# Reading a nanobody interface on RuvC

The nanobody studied here covers a surface of bacterial RuvC, a junction-cutting DNA endonuclease, where a helix lies beside a sheet of strands. Greasy side chains line this surface, with charged ones around its edge.

Target sequence: MIILGFDPGLTNTGYAVLKKELNQISLIESGLVKPKKGKALSARLFTIFSETSKLIEIFSPNLIVVENVFYGKNVQSAIKLGQAKASIMLSAEKYNIDLVDYSPREIKQSIVGNGSASKEQVAFMVKKIFKLKDEALKSTDVSDAIAVAWCGANRKIK

Starting nanobody: QVQLVESGGGLVQAGGSLRLSCAASGNIPKRYVMGWYRQTPGSQRELVATIYSGNTKYAGNTNYVDSVKGRFTISGDNAKNTVYLQMSSLKPEDTAVYYCNLKSWEGEPITLDNYWGQGTQVTVSS

Here is the predicted structure of the unmutated complex.
Amino acid sequence: MIILGFDPGLTNTGYAVLKKELNQISLIESGLVKPKKGKALSARLFTIFSETSKLIEIFSPNLIVVENVFYGKNVQSAIKLGQAKASIMLSAEKYNIDLVDYSPREIKQSIVGNGSASKEQVAFMVKKIFKLKDEALKSTDVSDAIAVAWCGANRKIK
Amino acid sequence: QVQLVESGGGLVQAGGSLRLSCAASGNIPKRYVMGWYRQTPGSQRELVATIYSGNTKYAGNTNYVDSVKGRFTISGDNAKNTVYLQMSSLKPEDTAVYYCNLKSWEGEPITLDNYWGQGTQVTVSS
């Protein structure tokens, strides 16, 4: 079972590819989708759609997992994150791939055991579980995406 | 430019076995995934199995479509840029043209290159 997880964002969208086989979860690939700065919103959203579509073609996932939008202090940021998430949802639908989402709290609860965990605590647990060197996680957006995929791998069996 | 050459197809009785081979040649990328797809007339190509190859710690990881799990095994020889599909307990429903595929990717934004072989016929008689 191949799980493709996304941490949506207009500056960086993190992605992670996990393989689940029996009781074992392996990290296959991770990285960032980086829409170019200074481009119009529509162009950046299209970049997210296009790049996530390429990732789906490369890895042939059985499940796509996305972090749901957090309705925190800034409505404008929440709207833009929702738009980034929608671009990923469109790519999943184009390839007829099952998609699930989880709240930030659910993801943190799954990987750390604490729904209020910090990004640093998430990154620490990701490094521990997958035995990663610091250089492998160049951005917390990557560790967040790994945690998103982990949550899907542990909560939904396909 | 990458060339893929399949071999090992043929006619086999239900319950029998076949082994497909796919050799990649040309400018082989450092990071790639190889796989087998199959197609019946009037249908789209269906993924059968993939194997991650190239110079990564993830090389050798495999994935299968549910309908072939436990019956088919994909394996690779990275030194020869060759992948194999061992097919066992073959059913008439496995009858198709089997295509070798190589996908490579690099850069940001991702440049995806997608290569196909010419295909090899597998026919499973009842």
């Amino acid at each position: 079972m191949i799980i493709l997880g996304f941490d949506p964002g207009l500056t960086n969208t993190g992605y992670a590819v996990l393989k689940k086989e029996l009781n074992q979860i392996s990290l296959i690939e991770s990285g960032l989708v980086k829409p170019k700065k200074g481009k119009a919103l529509s162009a950046r959203l299209f970049t997210i759609f296009s790049e996530t579509s390429k990732l789906i073609e490369i890895f042939s996932p059985n499940l796509i997992v996305v972090e749901n939008v957090f309705y925190g202090k800034n409505v404008q940021s929440a709207i833009k994150l929702g738009q980034a998430k929608a671009s990923i949802m469109l790519s999943a639908e184009k390839y007829n791939i099952d998609l699930v989402d989880y709240s930030p709290r659910e993801i943190k609860q799954s990987i750390v055991g604490n729904g209020s965990a910090s990004k640093e605590q998430v990154a620490f647990m990701v490094k521990k579980i997958f035995k990663l060197k610091d250089e492998a996680l160049k951005s917390t957006d990557v560790s967040d995406a790994i945690a998103v995929a982990w949550c899907g791998a542990n909560r939904k069996i396909k | 430019q990458v060339q893929l050459v399949e071999s090992g197809g043929g006619l086999v009785q239900a319950g029998g076995s076949l082994r497909l081979s796919c050799a990649a040649s040309g400018n082989i990328p450092k990071r790639y995934v190889m796989g087998w797809y199959r197609q019946t007339p009037g249908s789209q190509r269906e993924l059968v199995a993939t194997i991650y190859s190239g110079n990564t710690k993830y090389a050798g990881n495999t994935n299968y479509v549910d309908s072939v799990k436990g019956r088919f095994t994909i394996s690779g020889d990275n030194a020869k840029n060759t992948v194999y599909l061992q097919m066992s307990s073959l059913k008439p429903e496995d009858t198709a043209v089997y295509y070798c595929n190589l996908k490579s990717w690099e850069g940001e934004p991702i440049t995806l290159d997608n290569y196909w072989g010419q295909g090899t016929q597998v026919t499973v008689s009842s």

All structures and binding effects described here come from computation, not experiment. Numbering runs sequentially along each chain rather than following an antibody scheme. Changed residues belong to the binder, and the residues they touch belong to the target. Each variant is built on, and compared with, the best design so far, called the working design.

## The patch around Ile28 and Phe59

Arg31 in CDR1 forms a salt bridge with Glu29, and Trp105 in CDR3 rests on Ile58 and Phe59. Does R31S/W105N retain, exceed or fall short of the starting design's binding?

Prediction: It falls far short, with no reliable pose. Small polar side chains probably replace neither the charge pair nor the broad ring.

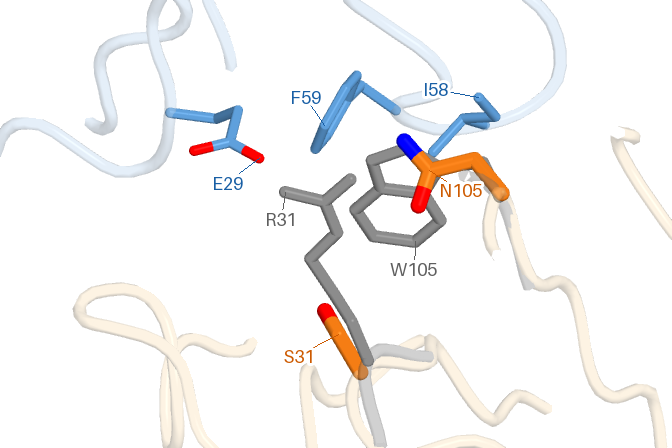
R31S/W105N overlaid on the earlier pose near Glu29, Ile58 and Phe59, with old side chains gray, new ones orange and target residues blue. Throughout, dashed lines are the polar contacts of just the one model drawn; the text goes by what most predictions agree on, which may be fewer bonds.

Tyr52 in CDR2 lies against Ile28 and Phe59, while Leu112 in CDR3 meets Glu57 and Ile58. How should Y52K/L112F rank against the working design?

Prediction: Far below it. No convincing complex emerges. A charge on the greasy patch may be costly, though Phe112 could also contribute.

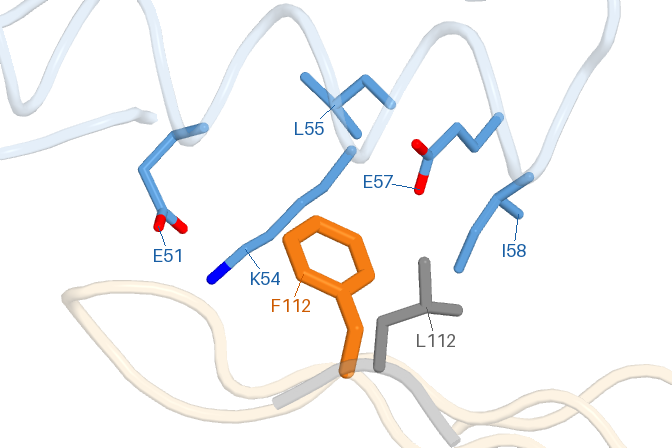
L112F beside Lys54, Glu57 and Ile58.

Tyr58 in CDR2 touches Leu27 and Ile28, and Glu108 in CDR3 pairs with Lys34. Does Y58S/E108N reduce binding?

Prediction: No, it increases it, and this becomes the working design. Ser58 still reaches Ile28. Asn108 stays against Lys34 and hydrogen-bonds to the Leu32 backbone, which may offset the lost salt bridge.

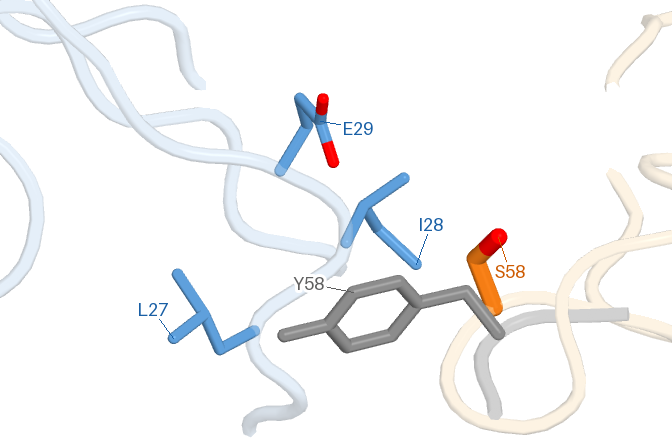
Y58S beside Leu27, Ile28 and Glu29.

Trp105 covers Ile58 and Phe59, and Asn108 contacts Leu32 and Lys34. Does W105V/N108W match, beat or trail the working design?

Prediction: It trails badly, without a dependable pose. Valine is probably too small to cover the patch, and tryptophan may crowd the site near Lys34.

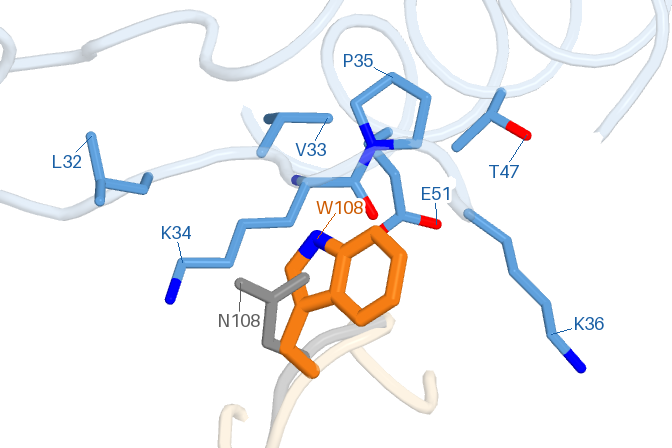
N108W near target Leu32, Lys34 and Glu51.

Tyr52 spans Ile28 and Phe59, while Ser58 touches Ile28. Where should Y52R/S58Y rank?

Prediction: Below the working design. Tyr58 adds Leu27, Glu29, Leu132 and a hydrogen bond to Ser30, but Arg52 misses Phe59 and binder Asn61 leaves Ile28. The added contacts apparently cannot make up for the losses.

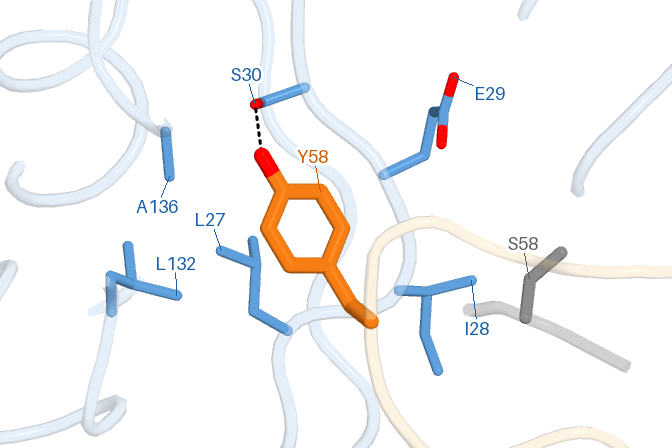
S58Y near Leu27, Ile28, Ser30 and Leu132, with the old binder overlaid on the new pose.

## The helix face and adjoining strand

Val33 in CDR1 grazes Ile58. Ile110 in CDR3 nestles against Lys54 and Leu55, with backbone hydrogen bonds to Glu51 and Lys54. Does V33A/I110V weaken binding?

Prediction: Yes, greatly, and the pose becomes uncertain. Both changes remove carbon, possibly leaving gaps against the helix.

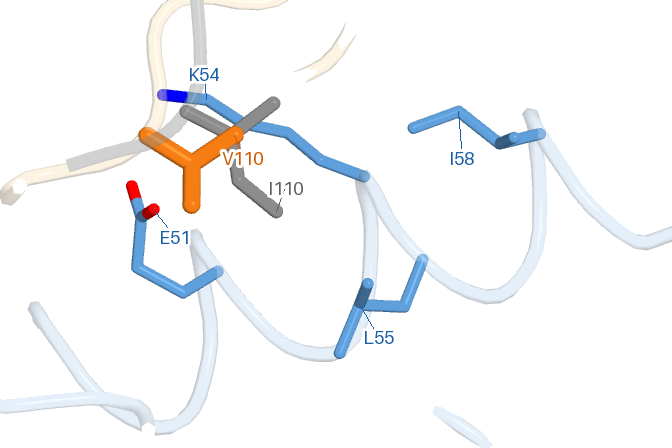
I110V beside Glu51, Lys54, Leu55 and Ile58.

Tyr52 sits on Ile28 and Phe59, and Ile110 on Lys54 and Leu55. Does Y52M/I110L preserve, improve or lessen binding?

Prediction: It lessens it sharply. Leu110 keeps the helix contacts and binder Val33 settles against Ile58, but Met52 reaches only Phe59. A flexible chain may bridge this patch less well than a ring.

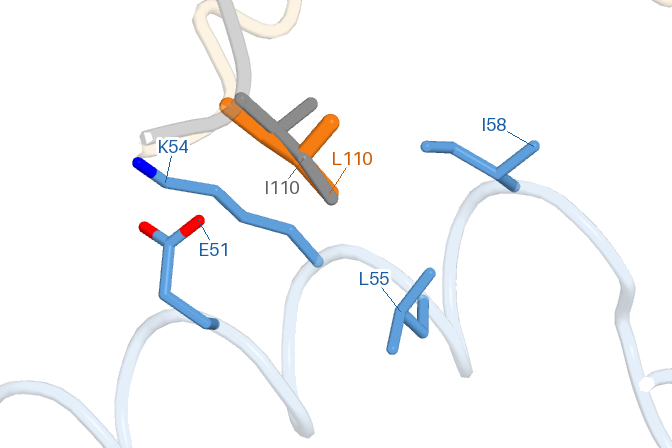
I110L, from Y52M/I110L, beside Glu51, Lys54 and Leu55.

Tyr52 and Ile110 start from those same contacts. How should Y52F/I110L rank?

Prediction: Far below the working design, with no trustworthy pose. Although both changes look mild, the missing hydroxyl or the shifted branch may matter.

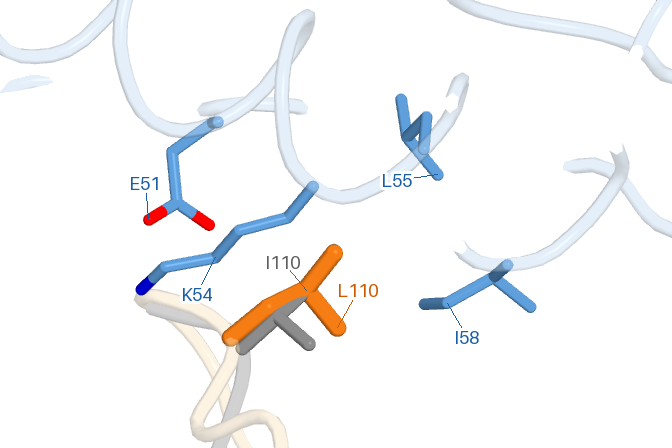
I110L, from Y52F/I110L, beside Lys54, Leu55 and Ile58.

Arg31 pairs with Glu29, and Ser58 touches Ile28. Does R31F/S58Y reduce binding?

Prediction: Yes, it does. Phe31 finds no lasting partner, and although Tyr58 adds Leu27, binder Trp105 slips off Phe59. Both variants that restore Tyr58 lose ground, but neither isolates it.

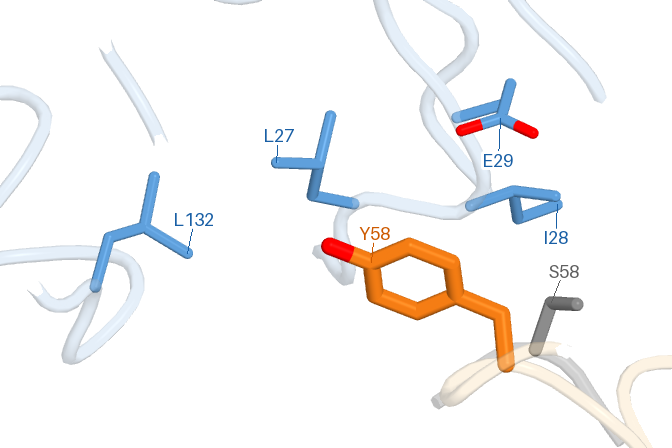
S58Y beside Leu27, Ile28, Glu29 and Leu132.

## Along the CDR3 loop

Neither Ser104 nor Gly107 in CDR3 has a steady partner. Does S104P/G107P retain, exceed or fall short of the working design's binding?

Prediction: It exceeds it, and both prolines are carried forward. Pro104 stays clear of the target and Pro107 only brushes Tyr15. Binder Trp105 gains Glu29 and Ile110 gains packing against Tyr15 and Glu51, while Asn108 loses its bond to Leu32. The prolines may stiffen the loop in a shape that suits the surface.

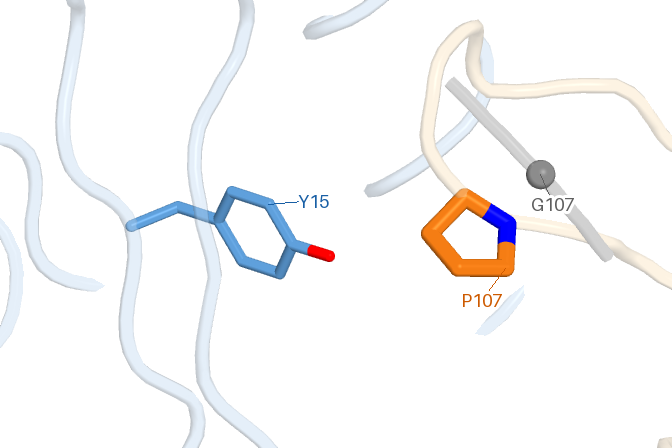
G107P beside Tyr15.

Trp105 now covers Glu29, Ile58 and Phe59, while Ile110 meets Tyr15 and the helix. Where should W105E/I110P rank?

Prediction: Far below the working design, lacking a credible pose. Glutamate likely clashes in charge with Glu29, and proline has no backbone NH to donate a hydrogen bond.

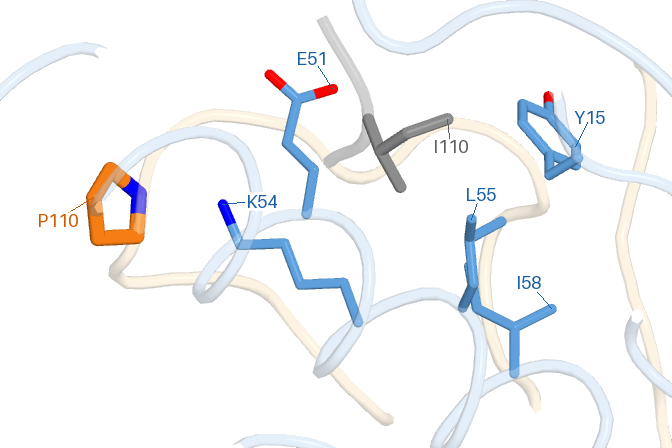
I110P overlaid on the earlier pose near Tyr15, Glu51, Lys54 and Leu55.

Lys57 in CDR2 has no stable contact, and Leu112 lies along Lys54, Glu57 and Ile58. Does K57N/L112Y weaken binding?

Prediction: No, it strengthens it, giving a new working design. Tyr112 keeps those partners and hydrogen-bonds to Glu57, while Asn57 remains free. Binder Val33 gains Phe59, and Arg31 loses its salt bridge. A ring with a polar tip plausibly suits this partly greasy, partly charged site, though its effect is not isolated.

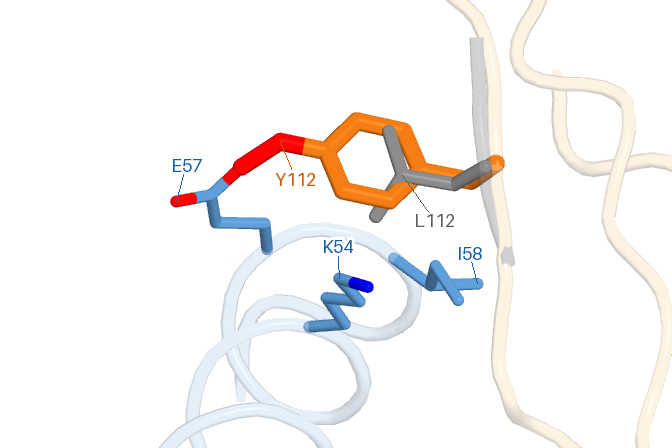
L112Y beside Lys54, Glu57 and Ile58.

Lys103 in CDR3 leans on Glu57, the hydrogen-bond partner of Tyr112. Does K103I/Y112R match, beat or trail the working design?

Prediction: It trails by a wide margin, with no settled pose. Isoleucine removes a positive charge near Glu57, and arginine may fit the helix less well than a ring.

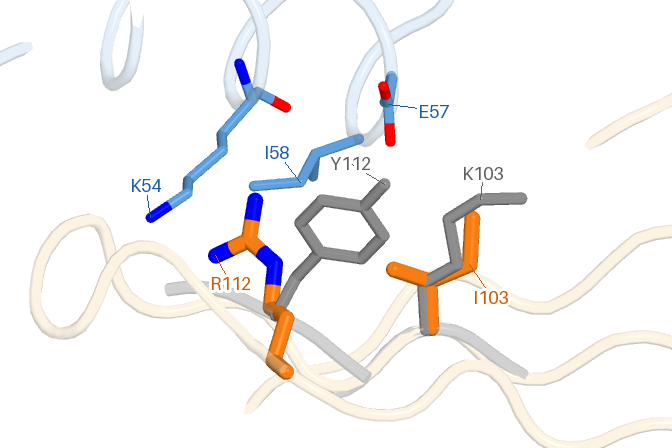
K103I/Y112R overlaid on the earlier pose near Lys54, Glu57 and Ile58.

Ile110 contacts Tyr15, Glu51, Lys54 and Leu55, and Tyr112 contacts Lys54, Glu57 and Ile58. How should I110M/Y112E rank?

Prediction: Far below the working design, and its placement is unreliable. Glu112 probably repels Glu57, while methionine gives up isoleucine's compact shape.

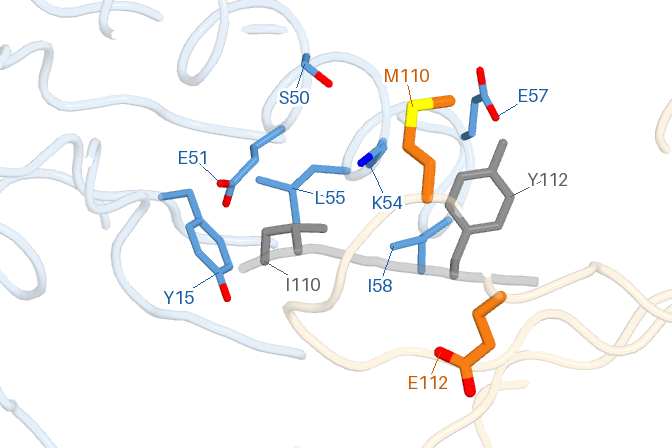
I110M/Y112E overlaid on the earlier pose near Tyr15, Lys54, Leu55 and Glu57.

## The aromatic patch and the rim near Lys34

Tyr52 touches Ile2, Ile28 and Phe59, and Trp105 touches Glu29, Ile58 and Phe59. Does Y52F/W105F reduce binding?

Prediction: Yes, severely. Phe52 loses Ile2, Phe105 loses Glu29 and binder Val33 leaves Phe59, though binder Asn61 gains Lys19. Aromatic character alone seems insufficient, so reach or the polar groups may count too.

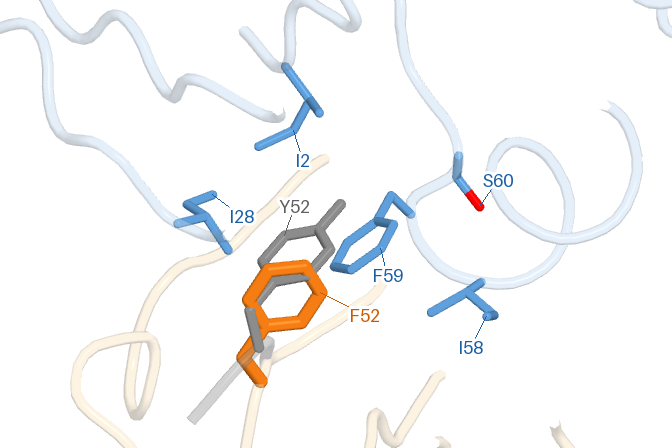
Y52F among Ile2, Ile28, Ile58 and Phe59.

Asn108 skims Leu32 and Lys34, while Ile110 lies between Tyr15 and the helix. Does N108H/I110L preserve, improve or lessen binding?

Prediction: It lessens it. His108 only grazes Leu32. Leu110 picks up packing against Lys54 and Ile58 but loses Tyr15 and the backbone bond to Glu51, suggesting that its shape seats the loop differently.

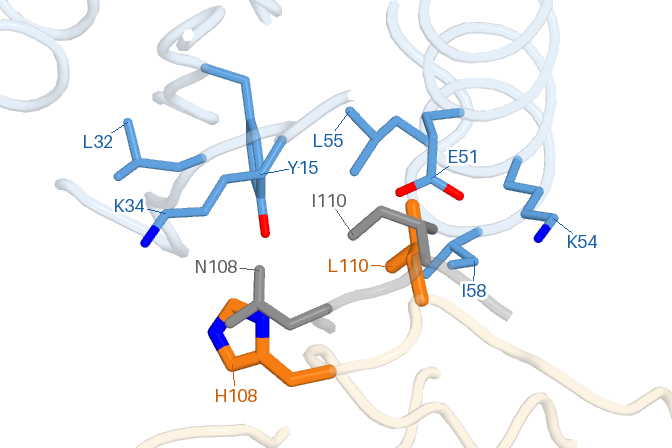
N108H/I110L near Tyr15, Leu32, Lys34, Glu51 and Leu55.

Asn108 and Ile110 again begin with those partners. Where should N108K/I110L rank?

Prediction: Far below the working design. Lys108 holds no contact, and Leu110 again loses Tyr15 and the Glu51 bond. Binder Val33 leaves Phe59, and Tyr112 loses its hydrogen bond. Only position 108 differs from the previous variant, so lysine appears less suitable than histidine, perhaps through repulsion from Lys34.

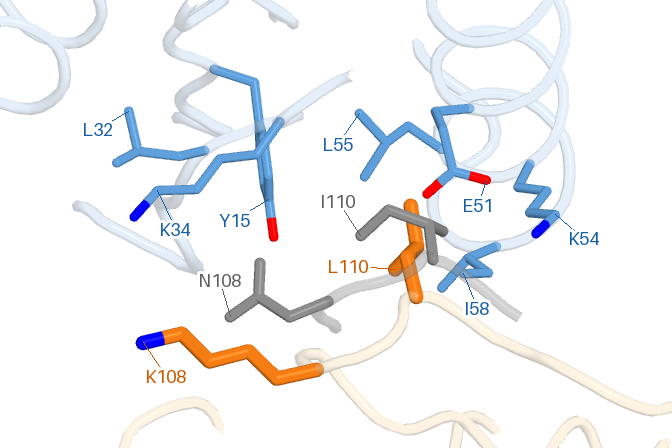
N108K/I110L near Tyr15, Leu32, Lys34, Glu51 and Leu55.

## What the RuvC surface asks of a binder

The best design combines Y58S/E108N, S104P/G107P and K57N/L112Y. It is predicted to bind far better than the starting nanobody, with a confidently modelled interface.

Final nanobody: QVQLVESGGGLVQAGGSLRLSCAASGNIPKRYVMGWYRQTPGSQRELVATIYSGNTNSAGNTNYVDSVKGRFTISGDNAKNTVYLQMSSLKPEDTAVYYCNLKPWEPNPITYDNYWGQGTQVTVSS

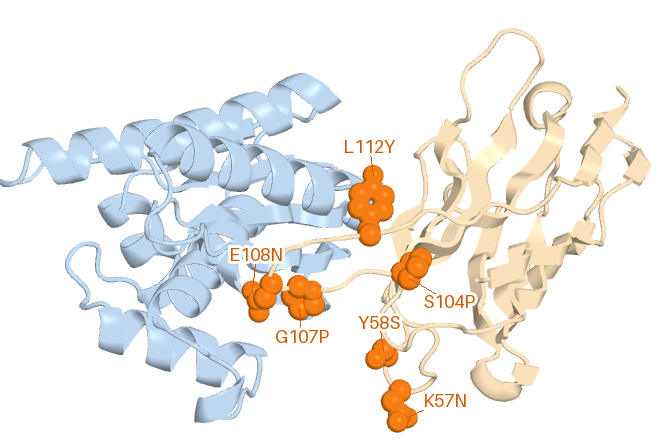
The whole final complex, with the target pale blue, the binder pale orange and side chains that differ from the start as orange spheres.

The predictions favor large aromatics on the greasy patch: binder Tyr52 over Ile2, Ile28 and Phe59, and Trp105 over Glu29, Ile58 and Phe59, with Val33 alongside. On the helix they favor Ile110, which packs against Leu55 and nearby Tyr15 while its backbone bonds to Glu51 and Lys54. Binder Tyr112 and Lys103 meet Glu57. In the framework, Gly60 and Thr62 make backbone bonds to Lys19, and Asn63 touches Ile2.

Around this core, the preferred binder has prolines at 104 and 107 and small, neutral polar residues at 57, 58 and 108. The starting salt bridges to Glu29 and Lys34 appear dispensable.

The predictions argue against smaller or charged replacements at binder positions 52 and 105, charge at 112, bulk or positive charge at 108, and even close substitutes for Ile110. Because the changes come in pairs, these preferences are inferred from patterns rather than established residue by residue.